Swapping side chains on a minibinder for a NIPSNAP domain

The surface covered by the binder spanned one face of a β-sheet, the strand at its edge, a neighboring loop and the C-terminal helix and tail. It belonged to a NIPSNAP domain-containing protein from Actinomycetes, and the 86-residue minibinder met it with two helices and a strand. All structures and effects described here came from computation, not from measurement.

Target sequence: MILEIRTYRLKPGTTDDFVRVMREEAVPMLEKAGIRVVDCGSSLVAEEGHEEAYLIRAFASLDEHREQEEAFYASDTWRRGPREGVVSRIESYHSIVIETPEEAAAILRRD

Starting binder: SIKKRILRILSKRLHRLFLELIRKLRRKSWKKAKGYNSSASGFGFYFPFGDDDGPPSTTTIVPNDELNEFLEYMKKAKKLLKKIAR

The predicted pose of the binder on its target:
């Protein structure tokens, strides 16, 4: 299994709204597109006083990771939907991509 | 009920520790990327997936035995917490 851990550095004061839009709008769209969302939320500890959120997704392979993300983020559903509310709050983001046992998704799910 | 509240607190602390490990790996990846020449084959040193006109981003693909070992530790800890809650 391929696990993507994406961390977002957010504009000040935007974390609650960012997480709400991610959970209520973006995550349902990702799941409807067949992309497995493991968890998302706000980080409890900010680095250098910046606000941070995270998104954890799972894929069967690196090829599937590339193909599903390229298709989703190019889609009209994303670009005409929640993209503006998500992207406008992000200063930058970083993704860590690892190969991990299949059970990692269940381990990392918060609820 | 008290056991359930304690177990929720401990579960949140485990996720917090996981995110701290991720931040440390992120810092390590930045140091490696700064010294990396773009002539290497494979994934390349900067190749974002998804949105072309989005915010600045970096993607790091790592084989990481330490992260996988930490996930196994979390699995065992969560299994024990569930047994205690019963």
């Amino acid at each position: 299994m391929i696990l993507e851990i994406r961390t977002y550095r957010l504009k000040p004061g935007t974390t609650d709204d960012f997480v709400r839009v991610m959970r209520e709008e973006a995550v349902p769209m990702l799941e409807k597109a067949g992309i497995r969302v493991v968890d998302c939320g706000s980080s409890l500890v900010a680095e250098e006083g910046h606000e941070e959120a995270y998104l954890i997704r799972a894929f069967a392979s690196l090829d599937e990771h590339r193909e599903q993300e390229e298709a989703f983020y190019a889609s009209d559903t994303w670009r005409r939907g929640p993209r503006e509310g998500v992207v406008s709050r992000i200063e930058s983001y970083h993704s860590i991509v690892i190969e991990t046992p299949e059970e990692a998704a269940a381990i990392l799910r918060r609820d | 009920s008290i056991k359930k509240r304690i177990l929720r607190i401990l579960s949140k602390r485990l996720h917090r520790l996981f995110l701290e490990l991720i931040r440390k790996l992120r810092r390590k990846s930045w140091k490696k990327a700064k010294g990396y020449n773009s002539s290497a084959s494979g994934f390349g040193f900067y190749f974002p997936f998804g949105d072309d006109d989005g915010p600045p981003s970096t993607t790091t693909i790592v084989p990481n035995d330490e992260l996988n070992e930490f996930l196994e530790y979390m699995k065992k800890a969560k299994k024990l917490l569930k047994k205690i809650a019963r």

Each variant was built on and compared with the reference, the best design up to that point.

The first swap was L19F, in the binder's first helix, where leucine rested against the target's Tyr54. It was predicted to improve binding. Phenylalanine kept that contact and added the target's Val45, probably because the larger ring covered more nonpolar surface. This variant became the reference.

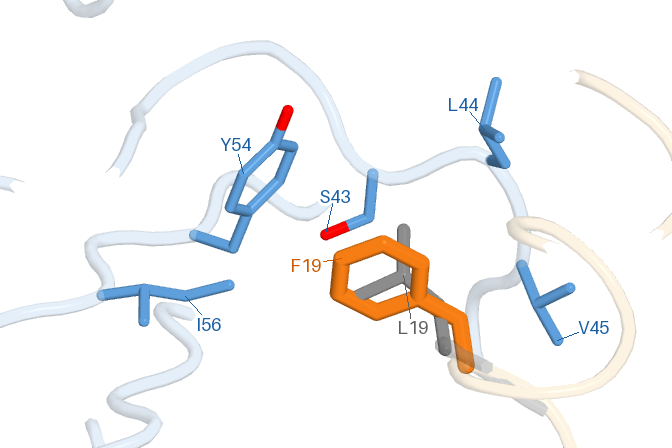
L19F near the target's Val45 and Tyr54, with the old side chain gray, the new one orange and target residues blue. These views use one predicted model apiece and draw its polar contacts as dashes; the text counts only contacts that most of the models share.

K78F, in the second helix, replaced a lysine that hydrogen-bonded to the backbone of the target's Ile107. Predicted binding was essentially unchanged, and the reference stayed. The ring lay against Ile107, perhaps trading the bond for packing of similar value.

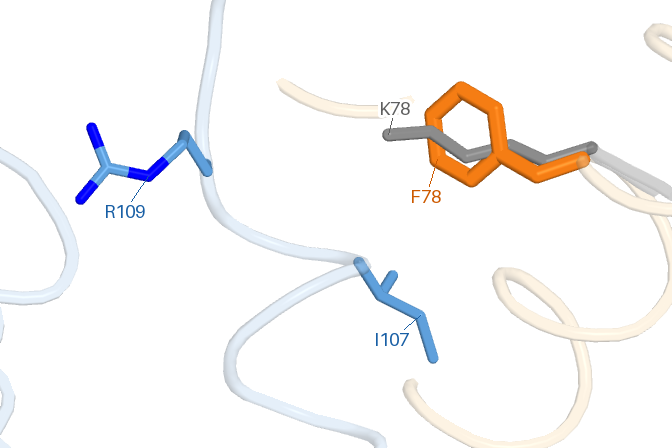
K78F beside the target's Ile107 and Arg109.

Next came E20L/R26E/F49S. Glu20 had touched the target's Val45, and the loop residue Phe49 its His65, Arg66 and Glu69. Arg26 had hydrogen-bonded to the target's Thr7, leaned on His94 and formed salt bridges with Glu47 and Glu52. The trio made little difference to predicted binding and was not kept. Leu20 still met Val45, Ser49 only grazed the target, and Glu26 kept the Thr7 bond without the bridges. The binder's Arg23 now paired with Glu52, possibly compensating in part.

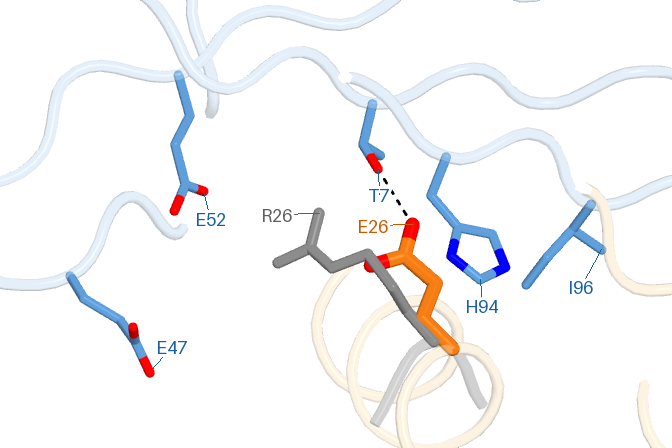
R26E among the target's Thr7, Glu47, Glu52 and His94.

R26H exchanged the same doubly bridged arginine on its own, and was predicted to impair binding. Histidine lay against the target's His94 and Ile96 but lost the Thr7 bond and both bridges. Although Arg23 again reached Glu52, a shorter, mostly neutral side chain seemed a poorer match for this acidic patch.

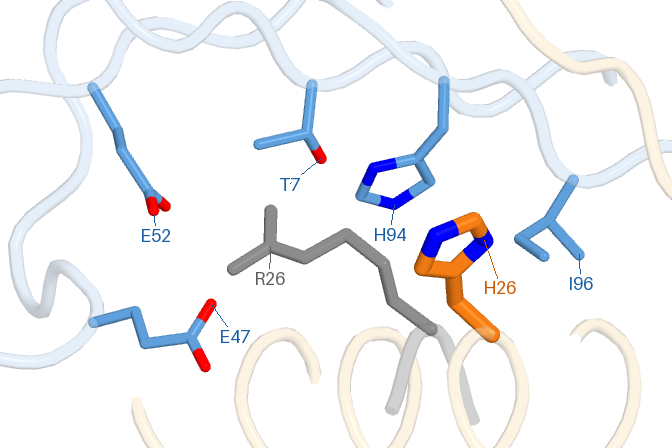
R26H with the target's Thr7, Glu47, Glu52, His94 and Ile96.

In P48E/F49S/T59F, the binder gave up Pro48, which brushed the target's Tyr93, Phe49 with its contacts around Arg66, and the strand residue Thr59, which touched Ser95. Impaired binding was predicted. Glu48 found no lasting partner, Ser49 hardly reached the target, and Phe59 met its Val97. No single swap could be blamed.

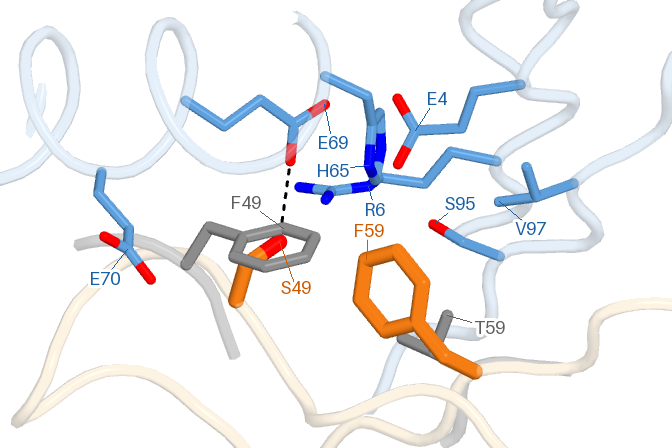
F49S and T59F near the target's His65, Glu69, Ser95 and Val97.

R26Q put a neutral amide in place of the arginine bridging the target's Glu47 and Glu52. This was predicted to impair binding. Glutamine preserved the bond to Thr7, suggesting that this bond did not by itself replace the charge pairs.

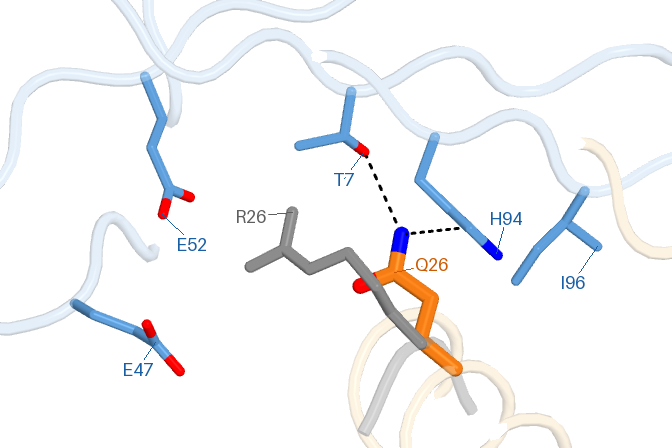
R26Q facing the target's Thr7, Glu47 and Glu52.

F18R changed a first-helix ring that sat against the target's Ile5 and Leu108. The predicted impairment was large, and no reliable bound arrangement emerged. Burying a charge among nonpolar side chains was the likely cost.

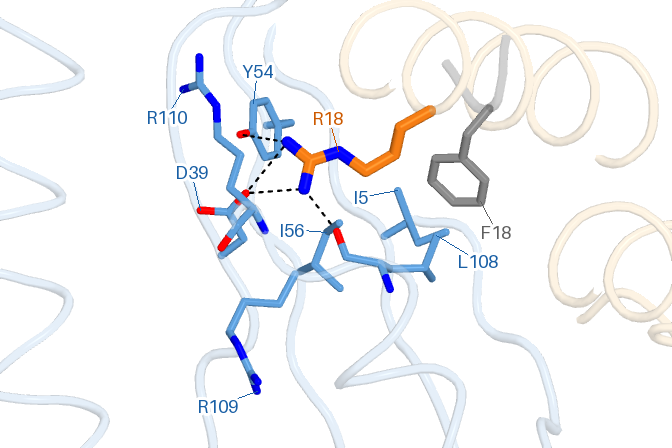
F18R near the target's Ile5, Ile56 and Leu108.

V62K/L67G/L71M altered Val62, backbone-bonded to the target's Val97, and the second-helix residues Leu67 and Leu71, which touched its Ile98 and Leu108. The combination was predicted to impair binding. The binder shifted, Lys62 and Gly67 held no stable contact, and Met71 met the target's Thr100 and Pro101. Lost nonpolar packing, and glycine's tendency to loosen helices, may have contributed.

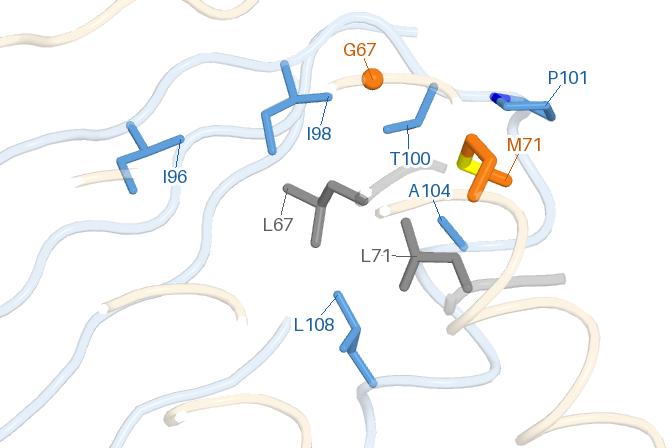
L67G and L71M by the target's Ile98, Thr100, Pro101 and Leu108.

L25Y/P56G/S57L involved Leu25, on the target's Ile96, and two strand residues: Pro56 skimmed the target's Glu91 to Tyr93, while Ser57 touched and hydrogen-bonded to Tyr93. Together they were predicted to improve binding, and all three entered the reference. Tyr25 stayed on Ile96, Gly56 made scant contact, and Leu57 formed a backbone hydrogen bond with Tyr93. The strands may have paired more comfortably, though no swap was tested alone.

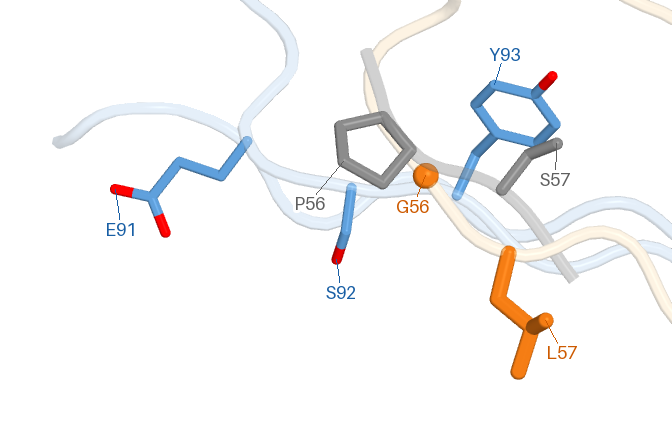
P56G and S57L along the target's Glu91, Ser92 and Tyr93.

G50F placed a ring at a loop glycine that just reached the target's Tyr73. It was predicted to impair binding severely, leaving no trustworthy model of the complex. The loop may have needed glycine's flexibility or lacked room for a ring.

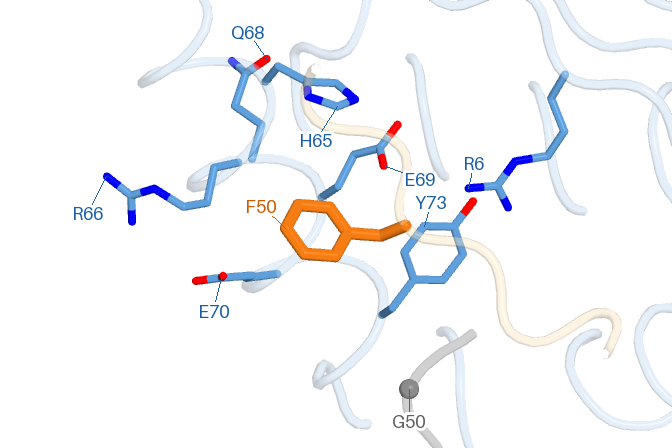
G50F, overlaid on the reference pose, near the target's Arg66, Glu69 and Tyr73.

T59V/V62L/L67V changed Thr59, lightly touching the target's His94 to Ile96, Val62, on its Ile98 and Glu99, and Leu67, also on Ile98. A large impairment of binding was predicted, with the binder's placement uncertain. The earlier contacts did not explain so strong an effect from such mild swaps.

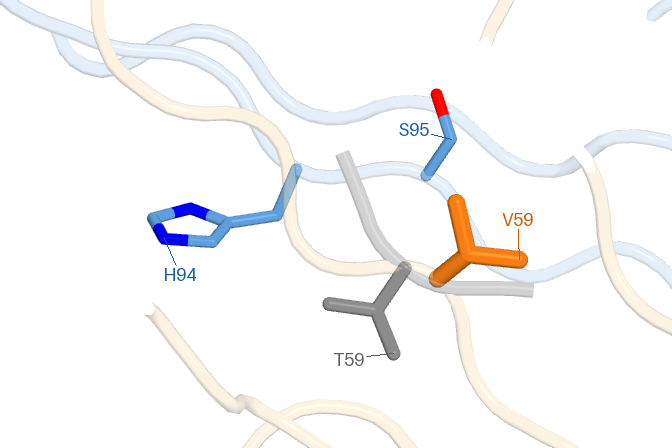
T59V beside the target's His94 and Ser95.

Another set was F19Y/I22L/I61V. Phe19 now sat among the target's Ile5, Thr7, Tyr54 and Ile56, Ile22 touched its Ile5 and Ile96, and Ile61 grazed its Val97 and Ile98. These swaps were predicted to impair binding greatly and gave no dependable complex. A buried hydroxyl or altered branching might have disturbed a close fit, but the effects could not be separated.

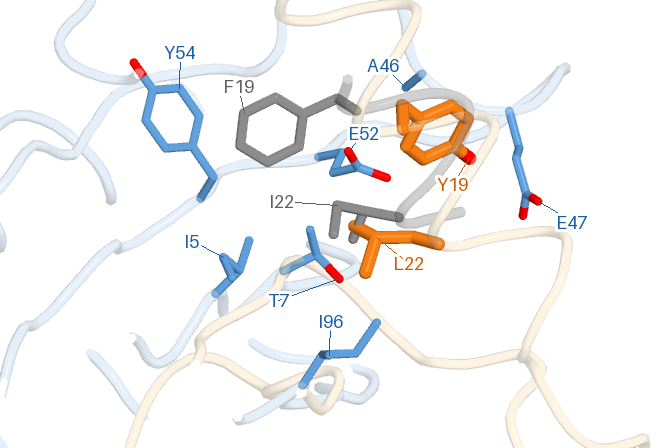
F19Y and I22L, overlaid on the reference pose, by the target's Ile5, Thr7, Tyr54 and Ile96.

R16I replaced a first-helix arginine lying across the target's Leu44 and Val45. Improved binding was predicted, and the swap was carried forward. Isoleucine touched the same pair, which probably suited a compact hydrocarbon better than a long, charged side chain.

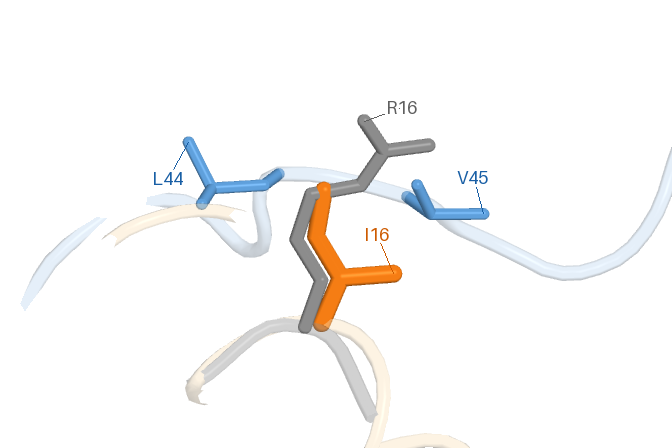
R16I against the target's Leu44 and Val45.

R26E/F49S removed the arginine still paired with the target's Glu47 and Glu52, along with Phe49, by then only brushing its Tyr93. The pair was predicted to impair binding sharply, and the binder could not be placed reliably. Both swaps had been tolerated alongside E20L in an earlier reference, so the surrounding sequence appeared to matter.

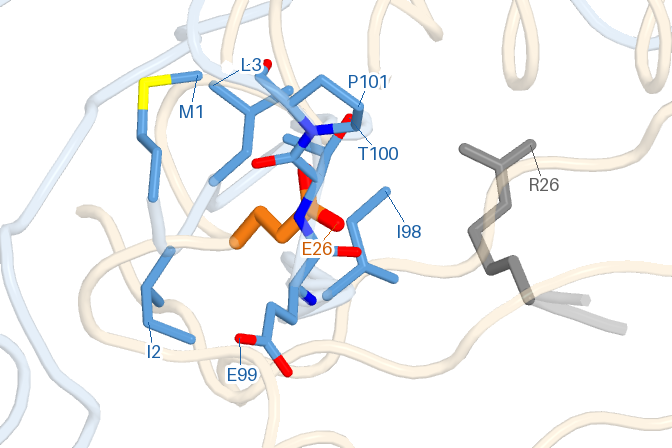
R26E in the double variant, overlaid on the reference pose, with the target's Met1 to Leu3 and Ile98 to Pro101.

R26E alone reversed the charge facing those two target glutamates. Here too the predicted impairment was large and no credible complex formed, so F49S was not needed for the loss. Repulsion was a plausible cause, although the contacts left unclear why the earlier background had tolerated it.

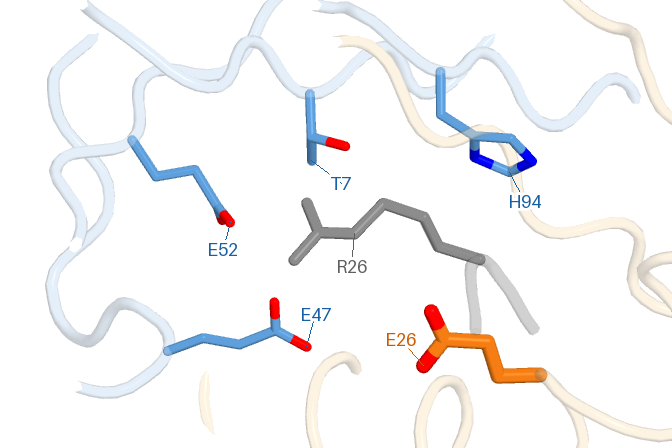
R26E, overlaid on the reference pose, with the target's Thr7, Glu47, Glu52 and His94.

K12D/L67F changed Lys12, on the target's Leu44, and Leu67, on its Ile98. It was predicted to improve binding and became the reference. Asp12 kept Leu44 and formed a salt bridge with the target's Arg110, while Phe67 covered both Ile98 and Thr100. Charge matching, broader packing or both could have been responsible.

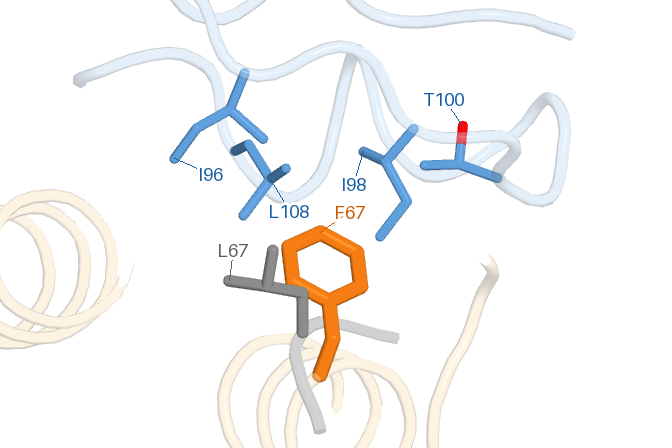
L67F near the target's Ile98, Thr100 and Leu108.

The best design overall carried K12D/R16I/L19F/L25Y/P56G/S57L/L67F. It was predicted to bind far better than the starting binder, with a confidently modelled interface.

Final binder: SIKKRILRILSDRLHILFFELIRKYRRKSWKKAKGYNSSASGFGFYFPFGDDDGPGLTTTIVPNDEFNEFLEYMKKAKKLLKKIAR

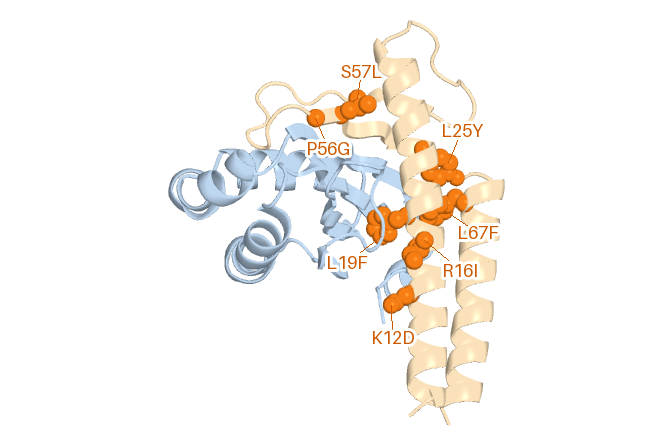
The final complex, with the target pale blue, the binder pale orange and side chains that differ from the start as orange spheres.

The predictions favored a nonpolar face on the binder's first helix: Phe18 and Phe19 over the target's Ile5, Tyr54 and Leu108, and Ile16 on its Leu44 and Val45, with Ile22 retained against Ile5 and Ile96. Beside that face, they favored arginine at binder position 26, bridging the target's Glu47 and Glu52. With less certainty, since the swaps came in groups, they supported Asp12 opposite the target's Arg110, aromatic rings at binder positions 25 and 67, and Gly56 and Leu57 in a strand backbone-paired with the target's Tyr93 to Val97. They argued against a charge at binder position 18, a neutral or acidic replacement for Arg26, and a bulky ring in place of Gly50.